How can a protein grip a surface that is greasy in one place and polar right beside it? This site on pig triokinase/FMN cyclase (TKFC) set leucine-bearing helices next to glycine-rich loops and charged side chains. Covering hydrocarbon is generally favorable, but a polar group stripped of water needs a new partner.

The target sequence was: KQMVRVLERVCTTLLGLEDQLNALDRAAGDGDCGTTHSRAARAIQGWLKESPPPASPAQLLSKLSLLLLEKMGGSSGALYGLFLTAAAQPLKAKTDLAAWSAAMDAGLEAMQKYGKAAPGDRTMLDSLWAAGQELQAWKSPGANLLPVLTKALLENAEAAAEATKNMEAGAGRASYISSARLDQPDPGAVAAAAILRAILE

The binder, a nanobody, began as: EVQLVESGGGLVQPGGSLTLSCAASGRTFSDYALAWYRQAPGKKRELVAFIYSGGYTVYMDSVKGRFTISRDNAKNSVYLQMNSLRAEDTAVYYCAATEPYLGSGYDYWGQGTLVTVSS

Residues were numbered sequentially along each chain, not by an antibody scheme. All structures and effects on binding came from computation rather than measurement. In each round, a script made replacements in the best design so far, the template.

Round one tried E99G in the binder's CDR3, and it was predicted to be neutral. An acidic side chain gave way to flexible glycine, but the nanobody could not be placed reliably on the target before or after, leaving no contacts to interpret. The starting design remained the template.

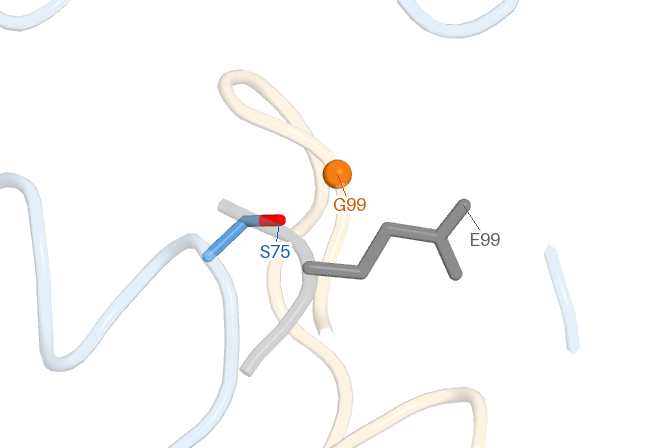
E99G is shown near target S75, with the old side chain in gray, the new in orange and the target in blue. These views use one predicted model apiece and draw its polar contacts as dashes; the discussion ignores those that don't recur across predictions.

Next came T98W+Y108S, also in CDR3. The predicted effect was probably negative, and the pair was dropped. One position gained an aromatic ring and the other lost one, but the pose stayed uncertain and offered no explanation.

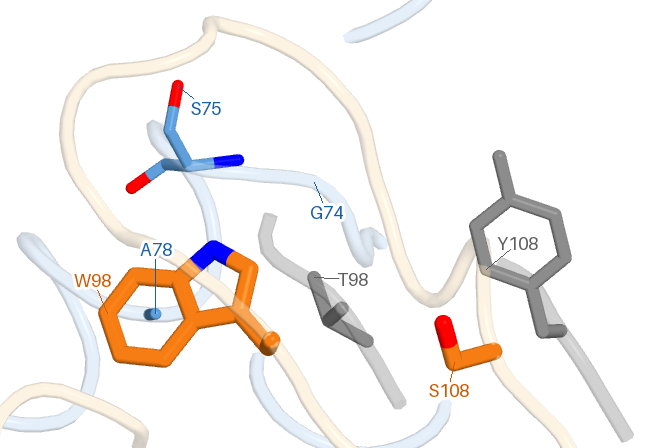
T98W+Y108S is shown with target G74, S75 and A78.

Round three made the framework replacement M60A, which was predicted to improve binding greatly. A well-defined pose emerged, with binder A60 just grazing target L66. So slight a contact suggested that the benefit came from removing bulk: the long methionine may have obstructed the approach to that helix. A60 entered the template.

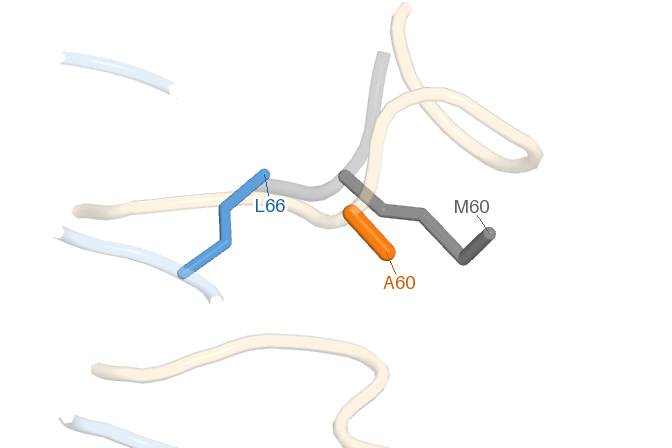
M60A is shown beside target L66.

In round four, Y52I in CDR2 was predicted to be strongly deleterious. The tyrosine had rested against target A78 and L82 and hydrogen-bonded to the backbone of both. With isoleucine, no reliable pose remained. Hydrophobicity alone was apparently not enough where a flat ring and a hydroxyl had served together, and Y52 stayed.

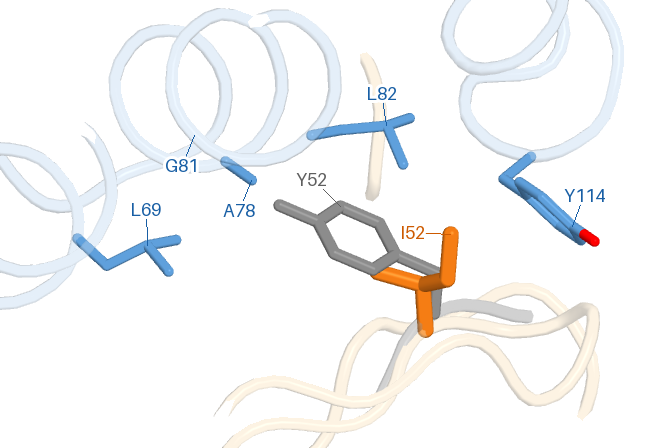
Y52I is shown among target L69, A78, G81, L82 and Y114.

Round five combined A23E+A35G+G105S, in the framework, CDR1 and CDR3 respectively, and the predicted effect was positive. Binder positions 23 and 35 had no persistent target contact before or after. G105 had only brushed target D32 and G74, whereas S105 hydrogen-bonded to target D32 and T36, natural partners for a small hydroxyl.

Elsewhere, binder L47 settled against target L66, and binder D107 hydrogen-bonded to the backbone of target G74, although binder K44 approached the like charge of target K71. The serine was the most visible candidate for the gain, but it was never tested alone. All three replacements were carried forward.

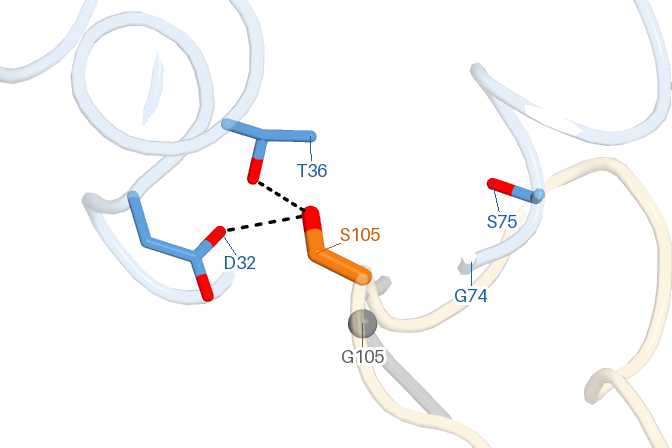
G105S is shown with target D32, T36, G74 and S75.

Round six tested P100Y in CDR3, with a neutral predicted effect. Proline had scarcely reached target S75, while tyrosine lay against target S75, A78, Y114 and G115 and hydrogen-bonded to the Y114 backbone. Binder Y101 and L102 also gained backbone hydrogen bonds to target G172 and R173, respectively. The contacts did not explain why this richer interface brought no benefit, and the template was unchanged.

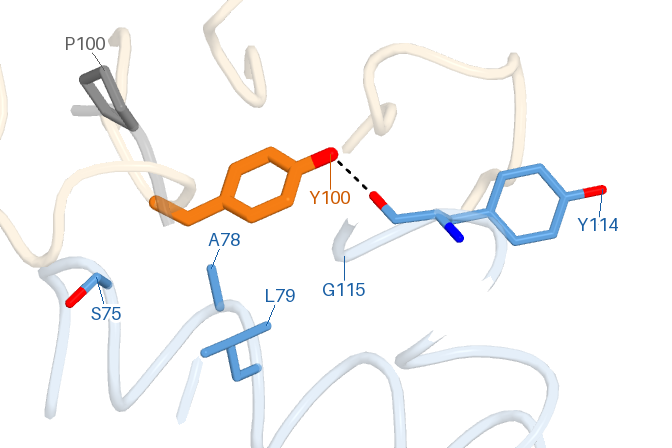
P100Y is shown with target S75, A78, L79, Y114 and G115.

Y56G+T98Q+S104N, in round seven, was predicted to impair binding severely. In CDR2, Y56 had covered target L82, T85, A86 and Y114 and hydrogen-bonded to the A86 backbone. In CDR3, T98 had leaned on target G74, and S104 had shared a backbone hydrogen bond with target S75. Afterward the pose was uncertain. Losing the broad aromatic contact was a plausible cause, but the three replacements could not be separated, and none was kept.

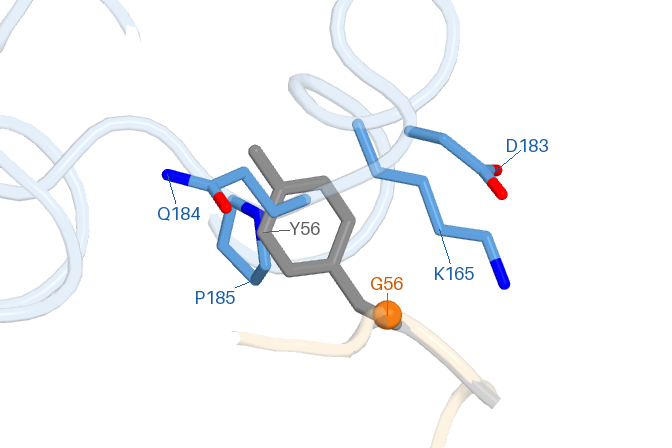
Y56G is shown with the old binder laid onto the new pose, near target K165, D183, Q184 and P185.

Round eight tried V58I+P100Y, and the predicted effect was strongly negative. V58 in CDR2 had nestled against target L69 and T85, and P100 had skimmed target S75, but the variant had no dependable placement. Since P100Y alone had been neutral, suspicion fell on isoleucine, whose extra carbon may have crowded a snug fit, at least alongside Y100. The pair was discarded.

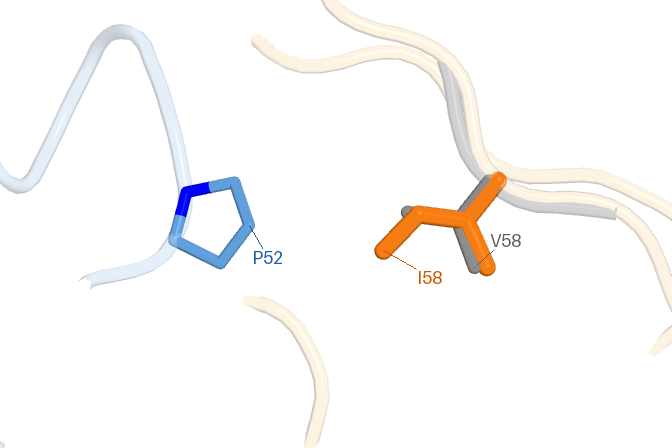
V58I is shown with the old binder laid onto the new pose, near target P52.

Round nine brought P100Y+L102S, both in CDR3, which was predicted to be beneficial. In place of proline's faint contact with target S75, Y100 hydrogen-bonded to the backbone of target Y114 and pressed on G115. Binder L102 had lacked a steady partner, and S102 only lightly met target R173. Comparison with round six showed that the serine made the difference in this setting, perhaps by removing an unburied hydrophobic group or letting the loop accommodate the tyrosine. Both joined the template.

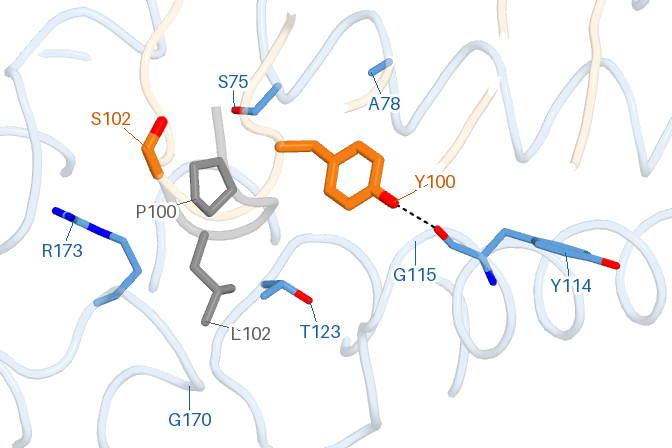
P100Y+L102S is shown with target residues including S75, Y114, G115 and R173.

For round ten, the framework replacement Q111K was predicted to leave binding about the same. Neither side chain engaged the target steadily, which fitted that result. Contacts shifted elsewhere: binder D61 gained a salt bridge to target K63, for example, while binder L47 lost a backbone hydrogen bond to target E70. The template retained Q111.

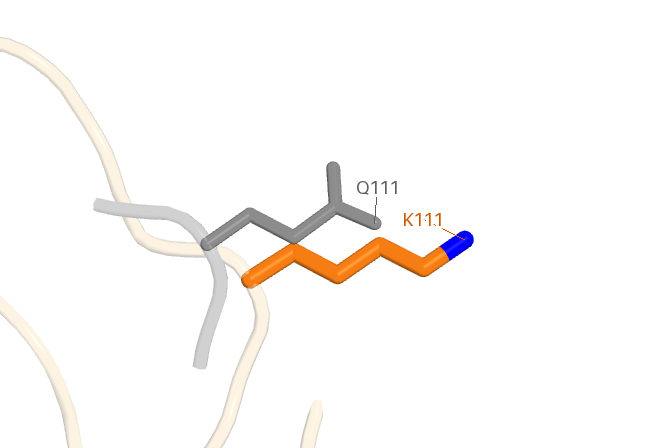
Q111K is shown with no target residue close enough to draw.

In round eleven, Y101P in CDR3 was predicted to impair binding sharply. The tyrosine had lain against target K116, and with proline the binder lost its defined pose. Proline removed a ring suited to lysine's hydrocarbon stem and also restricted the backbone, and either could have mattered. The replacement was rejected.

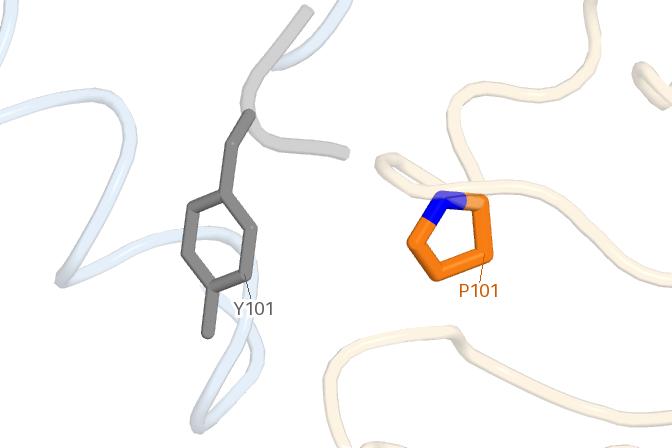
Y101P is shown with the old binder laid onto the new pose and no target residue within drawing range.

Round twelve used Y101P+Q111K, which was predicted to be highly deleterious. Again the contact with target K116 gave way to an unresolved pose. The lysine, neutral by itself, offered no rescue, and the template stood.

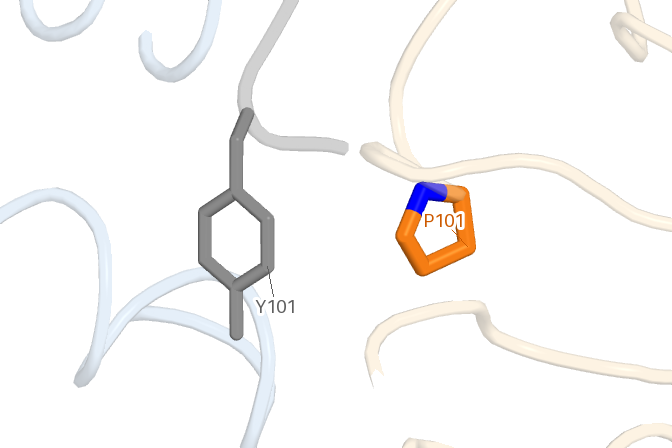
Y101P from this pair is shown with the old binder laid onto the new pose and no target residue near enough to draw.

Round thirteen placed S102W+S104K in CDR3, with a large negative predicted effect. Where S102 had grazed target R173, tryptophan contacted target S76, L79, Y80, T123, M124 and G188. Binder position 104 traded its backbone hydrogen bonds with target S75 for others with D30 and D32. Meanwhile, binder L47 lost its packing against target L66 and E70, and binder S105 lost its bond to target D32. The bulkier pair seemed to have shifted the binder at the expense of established contacts, and neither replacement was kept.

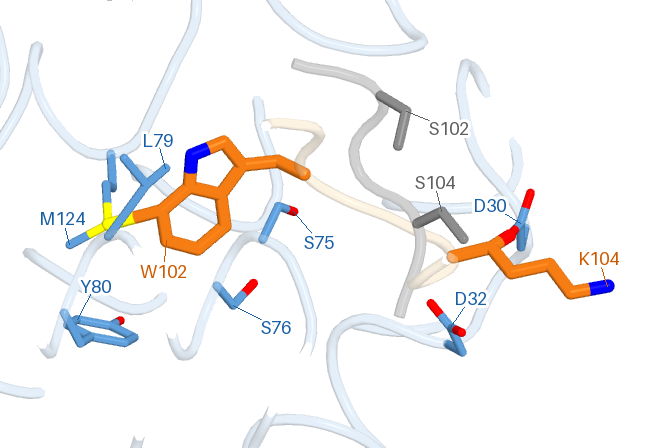
S102W+S104K is shown with the old binder laid onto the new pose, among target D30, D32, S75, S76, L79, Y80 and M124.

In round fourteen, E99G+Y101P in CDR3 was predicted to impair binding slightly. Binder position 99 brushed target S75 before and after, while P101 took over tyrosine's contact with target K116 and also reached A117. Binder L47 lost its packing against target L66. The penalty was much milder than for Y101P alone, suggesting that glycine gave the loop freedom to accommodate proline, and that the earlier losses owed more to backbone restriction than to the missing aromatic ring. The pair was still not adopted.

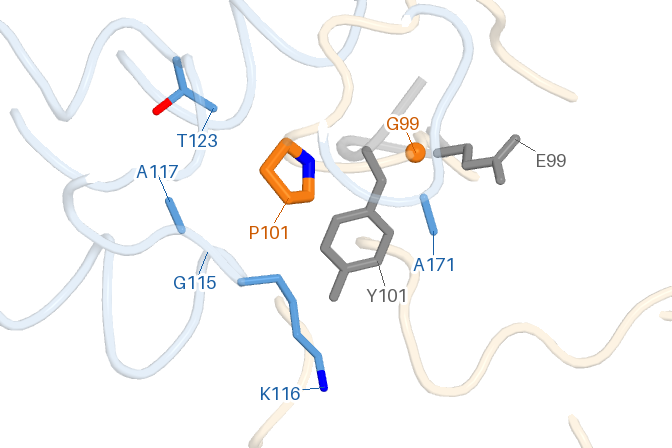
E99G+Y101P is shown with target G115, K116, A117, T123 and A171.

The best design overall was the template from round nine, carrying A23E+A35G+M60A+P100Y+L102S+G105S. It had a confidently modelled interface and was predicted to bind far better than the start.

Its sequence was: EVQLVESGGGLVQPGGSLTLSCEASGRTFSDYALGWYRQAPGKKRELVAFIYSGGYTVYADSVKGRFTISRDNAKNSVYLQMNSLRAEDTAVYYCAATEYYSGSSYDYWGQGTLVTVSS

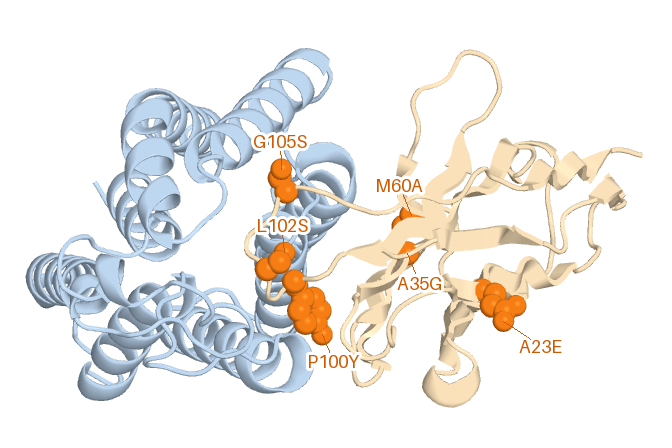
The whole final complex is shown with the target in pale blue, the binder in pale orange and the side chains that differ from the start as orange spheres.

What, then, did this target want? Against its helical patch of L66, L69, A78, L82 and T85, the predictions favored a fitted hydrophobic face made of binder L47, F50, Y52, Y56 and V58, with both tyrosines also hydrogen-bonding to target backbone. At the edge of that face, they favored a small side chain at binder position 60.

In CDR3, the favored arrangement used compact residues, T98, G103, S104, S105 and D107, to meet target D32, T36, G74 and S75, largely through hydrogen bonds. Binder Y100, helpful when paired with S102, and Y101 lay along target Y114 to K116, and binder D31 formed a salt bridge with that lysine.

The predictions argued against isoleucine at binder position 52 and proline at 101, especially without glycine at 99. They also disfavored the combinations that enlarged V58, stripped Y56, or put bulky residues at 102 and 104.